The surface considered here lay on a DUF3240 family protein from Algimonas, where β-strands and their adjoining loops offered a mixture of nonpolar and charged side chains to a helical minibinder.

Target sequence, possibly one domain of the protein: MFSNATKLTVIAERLLQDRLIDMLYAGGAKGHTLFDGSGKGEHGDRVGDRASVIHDFTIVQIDAVFGKDHQARKVAEEIAEDVFIDYAGIVYLSPVEVIRAKRF

Starting binder sequence: EYKMTIDELKELAINLAAEIFGLTPEQREALEAYLDAFGRMVPPDPIYVVSEEEIERMEKIFEKYKNSDDEEALREIKSAAFSFLASVINENLQ

Folding the sequences together gives this model.
Amino acid sequence: MFSNATKLTVIAERLLQDRLIDMLYAGGAKGHTLFDGSGKGEHGDRVGDRASVIHDFTIVQIDAVFGKDHQARKVAEEIAEDVFIDYAGIVYLSPVEVIRAKRF
Amino acid sequence: EYKMTIDELKELAINLAAEIFGLTPEQREALEAYLDAFGRMVPPDPIYVVSEEEIERMEKIFEKYKNSDDEEALREIKSAAFSFLASVINENLQ
């Protein structure tokens, strides 16, 4: 029922977004979630009463889940070595358990 | 070395930017919002070890842009604060 997987989280400047996403998929990611600091939990009452700072949100978070821990580790090392030598950023791994809604 | 939570790290960066760079109320509010968004992106509650070197690196950038009030200067202040926080977190997540 449960499968072990590894979530990779990268936090970096928005200008790196497309490059980081490309690296994640090249390393075996099957999808990603993007958080840009705006509109989190937004529903009717915009977090965006601070919307005047939306143009100041230049940091993004990208999460990607990998079926193999080795894949996630390799991509994280590549990001740290190839991207974060020139740019500020954080990459870390979290163990996760995933449940498939339908196995059939 | 110092030991700080993520909230203390954010407050340090904001206070140093205000002291050295000089923040208008609007600039302070913008920096606070920017760093609050970052703080929600990292794991809560770890205590981080902070070196004097990391603090000094950030301070030098704030001094470089002292009393500039254009948008590019504020962008550099935000970038320096982010770089400080990222460096501290990376050093502690080893």

All structures and outcomes described here were computed, and none was measured in an assay. The starting design could not be placed on the target with confidence. Each trial mutated the running best and was compared with it.

## Trial 1: Position 34

The mutation Y to F at position 34 came out far ahead in the prediction and became the running best. The binder now had a credible pose, with F34 on helix 2 resting against target F57 and I59. Removing the hydroxyl plausibly spared the cost of burying a polar group against these nonpolar residues.

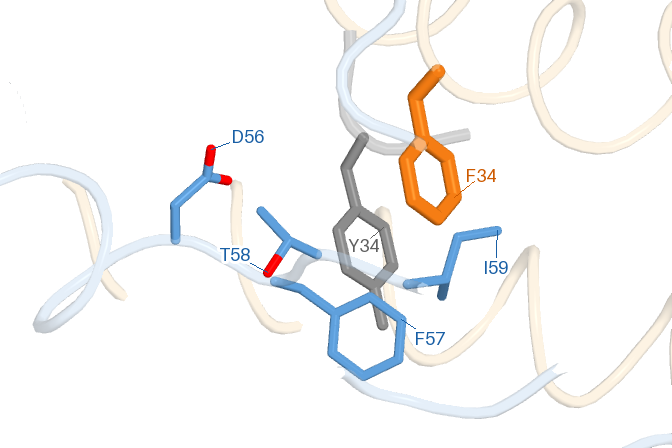
Y to F at position 34 near target F57 and I59, with the old side chain gray, the new one orange and target residues blue. Each close-up shows one of several predicted models, with close polar atoms joined by dashes; the text follows the consensus of the predictions, so the two can differ.

## Trial 2: Positions 75 and 89

R to K at position 75 with I to V at position 89, both on helix 4, left predicted binding about the same, and neither was kept. R75 had lain against target H55, D56 and F57, whereas the shorter lysine reached only F57. Valine preserved the isoleucine's contact with target I90.

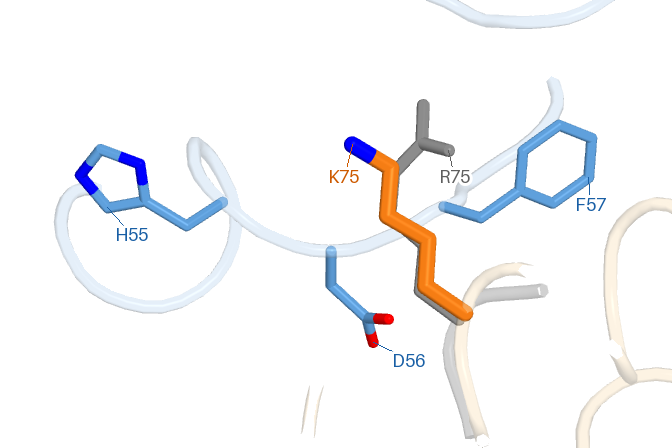
R to K at position 75 beside target H55, D56 and F57.

## Trial 3: Positions 40 and 78

R to G at position 40 with K to I at position 78 was predicted to impair binding severely and was discarded. K78 had formed a salt bridge with target D56 and a hydrogen bond to the backbone of F57. Isoleucine could form neither, though it packed against target I54 and F57. Binder R75 also lost target D56, and binder F82 lost target I11. The missing charge was a likely cause, but glycine at position 40, which made no steady contact, might also have destabilized helix 2.

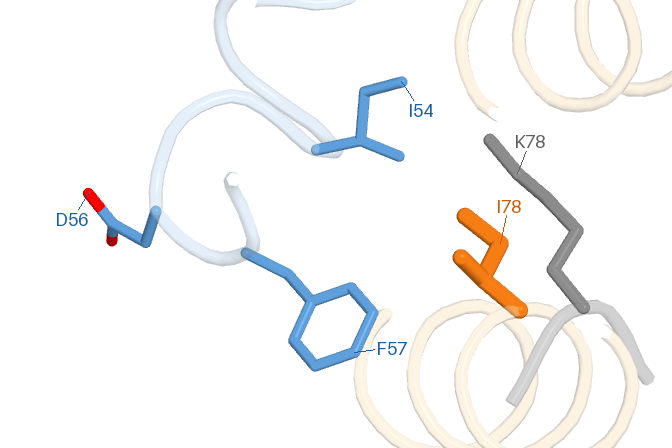
K to I at position 78 beside target I54, D56 and F57.

## Trial 4: Positions 37 and 89

A to H at position 37 and I to V at position 89 together scored level with the running best, which stood. Histidine retained the alanine's contact with target G37 and extended to I59, while valine again met target I90. Helix 2 apparently had room for a larger residue here.

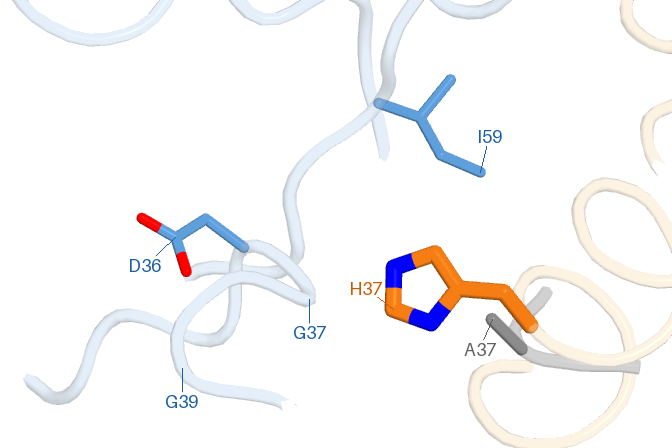
A to H at position 37 near target G37 and I59.

## Trial 5: Positions 33 and 89

The pairing of A to E at position 33 with I to V at position 89 was superior by the score, and both were carried forward. Unlike alanine, E33 on helix 2 grazed target K40, suggesting a weak charge attraction. V89 stayed against target I90, while binder F38 lost target I11. Valine's presence in two level trials hinted that glutamate mattered, but neither mutation was tested alone.

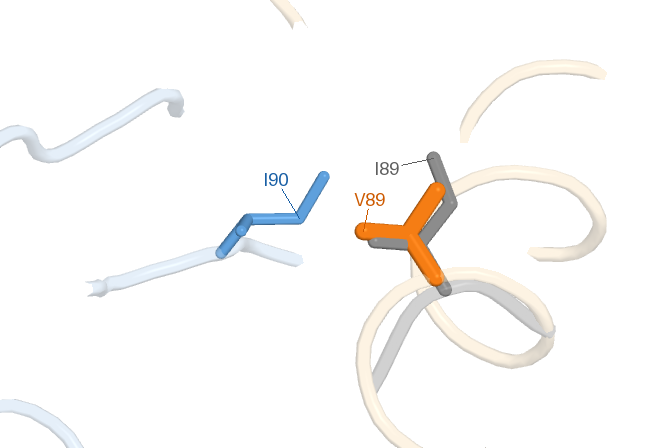
I to V at position 89 beside target I90.

## Trial 6: Positions 71 and 74

E to A at position 71 with L to I at position 74 made no appreciable difference to the prediction and was not retained. On helix 4, alanine gave up the glutamate's faint contact with target H55, and neither residue at position 74 engaged the target. Binder L93 also lost target Y92, with no evident penalty.

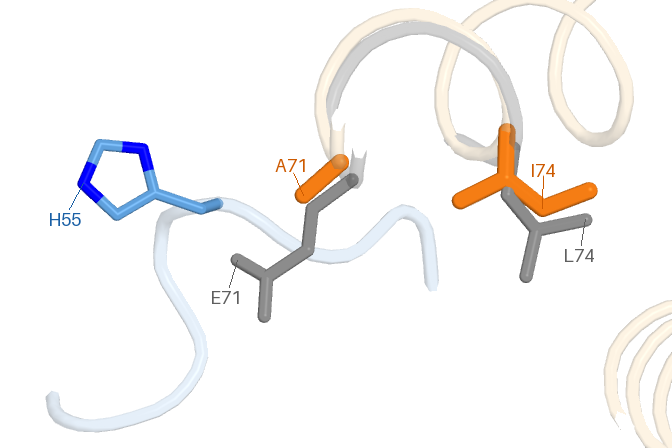
E to A at position 71 and L to I at position 74, with target H55.

## Trial 7: Positions 33 and 79

With E to H at position 33 and S to Y at position 79, the design came out behind in the prediction and was dropped. Histidine lost the light contact with target K40. On helix 4, tyrosine kept the serine's contact with target F57 and added packing and a backbone hydrogen bond at target A88. Either the lost negative charge or the bulky ring could have outweighed these additions.

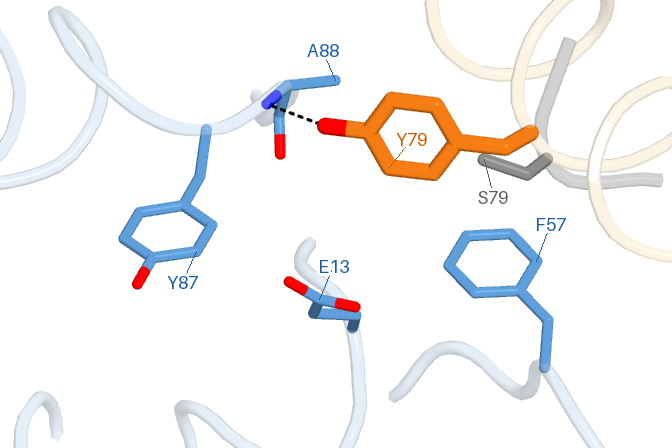
S to Y at position 79 near target E13, F57 and A88.

## Trial 8: Positions 79 and 85

S to E at position 79 with L to G at position 85 was predicted to improve binding, giving a new running best. The contacts did not explain the gain. E79 still touched target F57 but brought a like charge close to target E13, and binder K78 lost its hydrogen bond to the F57 backbone. Position 85, also on helix 4, made no steady contact before or after.

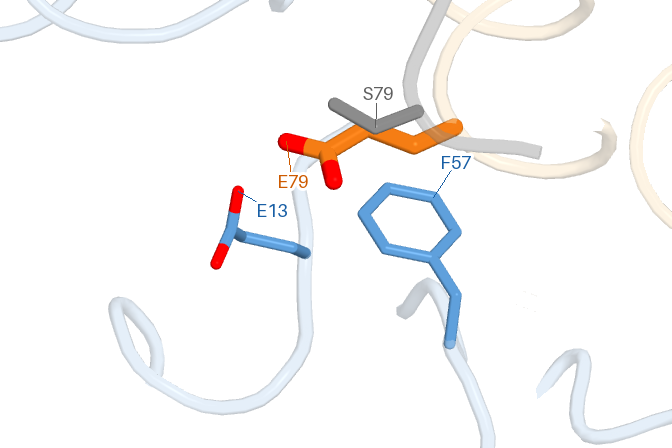
S to E at position 79 beside target E13 and F57.

## Trial 9: Position 42

V to M at position 42 was far inferior by the score and was rejected. This loop valine had lightly touched target I11, I90 and Y92. Methionine packed against I90 alone, and binder R75 lost target H55. A compact, branched side chain may have fitted this junction better than a long, flexible one.

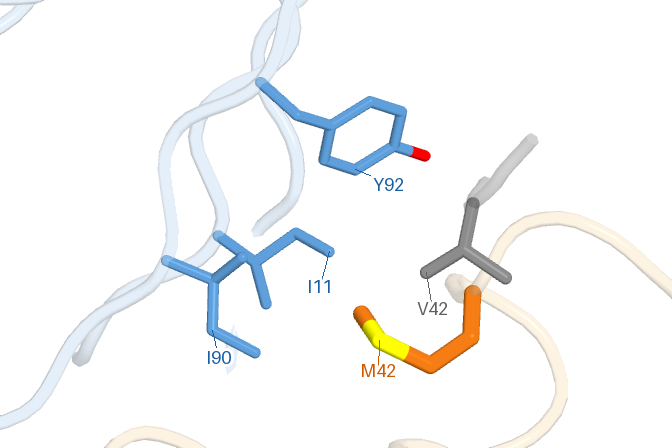
V to M at position 42 among target I11, I90 and Y92.

## Trial 10: Position 71

On its own, E to A at position 71 left the score essentially unchanged and was not adopted. Glutamate had no steady target contact in this background, and alanine only brushed target H55, consistent with a peripheral position.

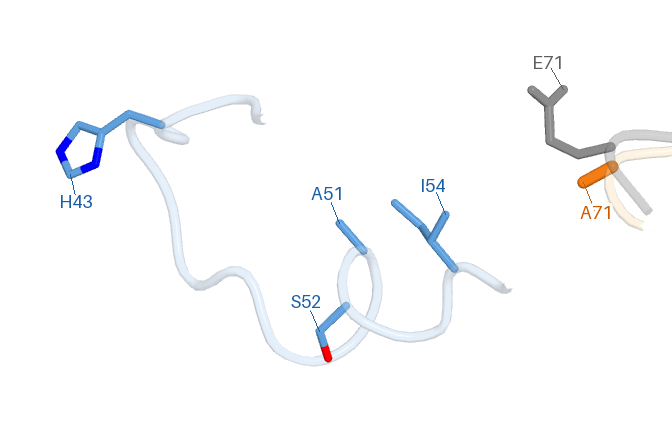
E to A at position 71, with target H43, A51, S52 and I54.

## Trial 11: Positions 75 and 86

R to K at position 75 with A to Q at position 86 fell far behind in the prediction and was set aside. No reliable pose remained. Previously, R75 had covered target H55, D56 and F57, and A86 on helix 4 had sat against target G89 and I90. Since lysine was tolerated in trial 2, crowding by the larger, polar glutamine seemed the likelier cause, although it was not isolated.

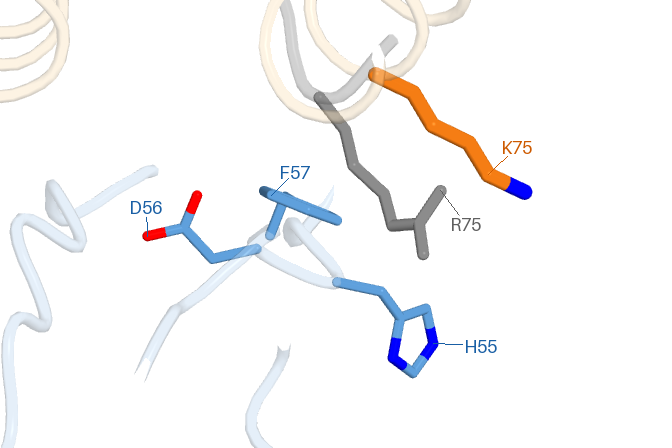
R to K at position 75 beside target H55, D56 and F57, with the variant laid onto the earlier design's pose.

## Trial 12: Position 74

L to I at position 74 neither improved nor impaired predicted binding, so leucine stayed. Neither isomer contacted the target steadily. Binder R75 lost target H55, suggesting that the same loss did not by itself explain trial 9.

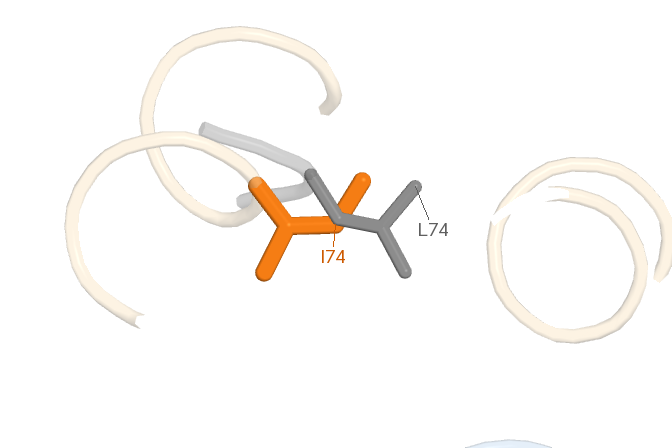
L to I at position 74, with no target residue close enough to draw.

## Trial 13: Position 30

A to E at position 30 came out about even and was not kept. Where alanine on helix 2 had made no steady contact, glutamate approached the like charge of target D56. Binder K78 regained its hydrogen bond to the target F57 backbone, while binder L93 lost target Y92. These effects may have been small or offsetting.

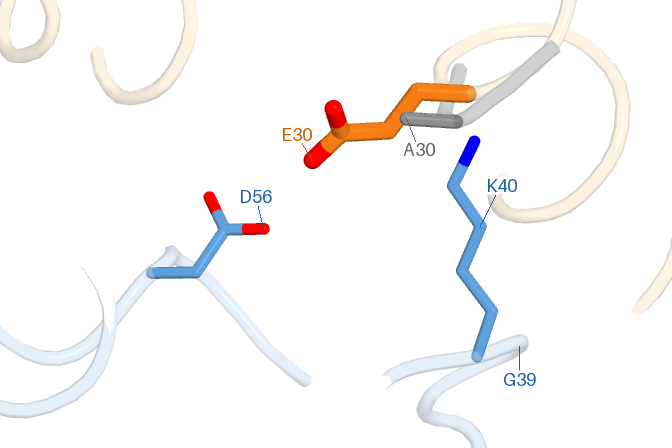
A to E at position 30 near target G39, K40 and D56.

## Trial 14: Position 79

After E to V at position 79, the score was much the same, and glutamate remained. Valine kept the contact with target F57 and removed the like charge near target E13. This suggested that the repulsion cost little, and that the gain in trial 8 did not require a negative charge here.

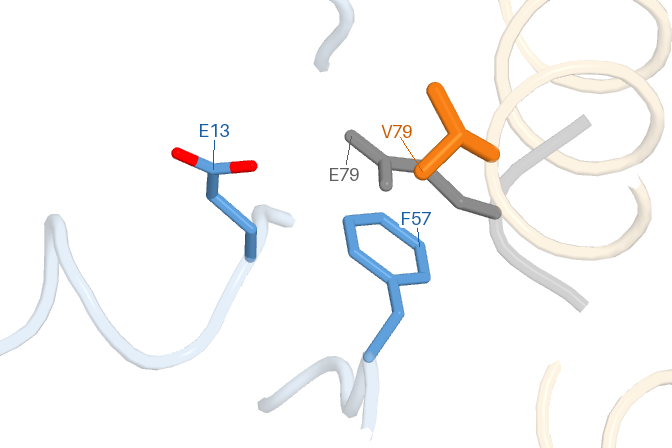
E to V at position 79 beside target E13 and F57.

## Trial 15: Positions 18 and 44

A to D at position 18 with P to S at position 44 had no clear predicted effect, and both were dropped. These sites, on helix 1 and in a loop respectively, made no steady target contact before or after. Binder R75 again lost target H55 without apparent cost.

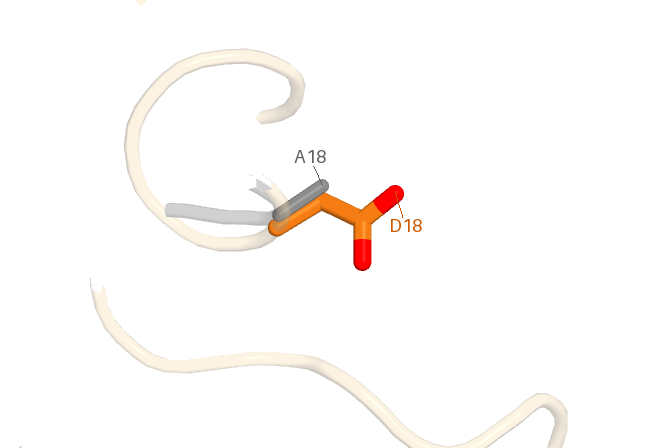
A to D at position 18, with no target residue near enough to show.

## Trial 16: Positions 13 and 74

A to V at position 13 and L to I at position 74 roughly tied with the running best, which was retained. Both were conservative nonpolar substitutions, on helices 1 and 4, and neither old nor new side chains engaged the target.

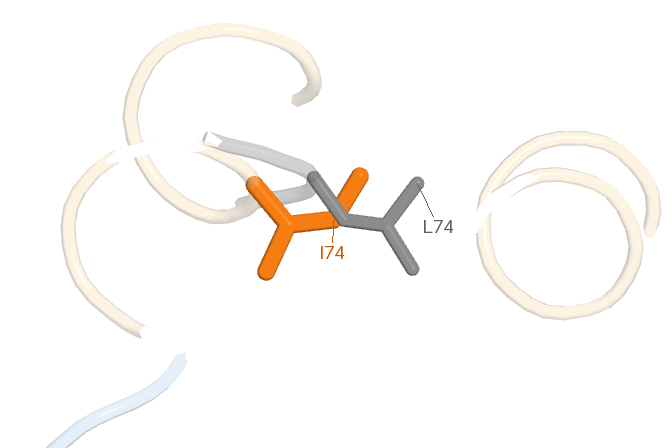
L to I at position 74, with no target residue in drawing range.

## Trial 17: Positions 59 and 71

The prediction hardly moved with E to K at position 59 and E to A at position 71, and neither was carried forward. Neither site contacted the target steadily in either design, which probably explained why even a charge reversal on helix 3 was tolerated.

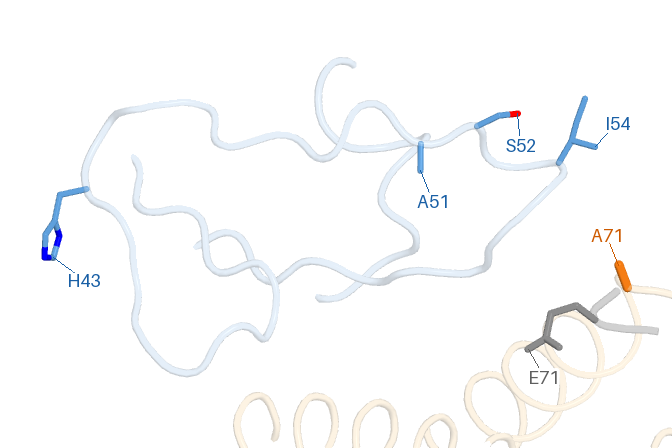
E to A at position 71, shown with target H43, A51, S52 and I54.

## Trial 18: Positions 41 and 82

M to F at position 41 with F to W at position 82 was predicted to impair binding greatly and was discarded. The variant had no dependable pose. M41 on helix 2 had packed against target I11, I59, V60 and Q61, with a backbone hydrogen bond to Y92. F82 on helix 4 had nestled among target I11, A12, F57, I59, A88 and G89. Either larger side chain could have overfilled this closely fitted core.

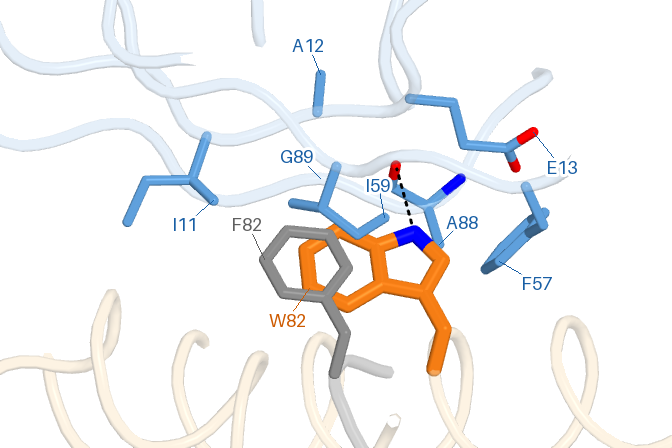
F to W at position 82 among target I11, A12, F57, I59, A88 and G89.

## The resulting design

The overall best came from trial 8 and carried E33, F34, E79, G85 and V89. It was far superior to the start by the score and had a confidently predicted interface.

Final binder sequence: EYKMTIDELKELAINLAAEIFGLTPEQREALEEFLDAFGRMVPPDPIYVVSEEEIERMEKIFEKYKNSDDEEALREIKEAAFSFGASVVNENLQ

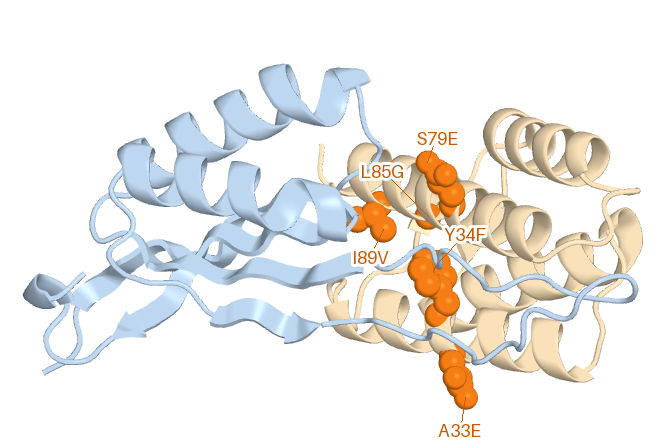
The final complex, with the target pale blue, the binder pale orange and side chains that differ from the start as orange spheres.

The predictions favored a closely fitted nonpolar core over target I11, F57, I59 and I90, supplied by binder F34, F38, M41 and F82. Phenylalanine was strongly preferred to tyrosine at position 34, and valine to methionine at position 42. Small A86 and nonpolar V89 covered the target's G89 and I90 region, where binder N90 hydrogen-bonded to the G89 backbone, and binder P43 and L93 flanked target Y92.

At the polar edge, the favored design held a positive K78 against target D56, with R75 alongside. Binder position 79 accepted glutamate or valine against target F57, and glutamate at position 33 may have helped. On the evidence of paired mutations, the changes to avoid were added bulk at positions 41, 82 and 86, and loss of the charge at 78 or a glycine at 40. The predictions favored side chains sized to the core over ones that merely offered more contact.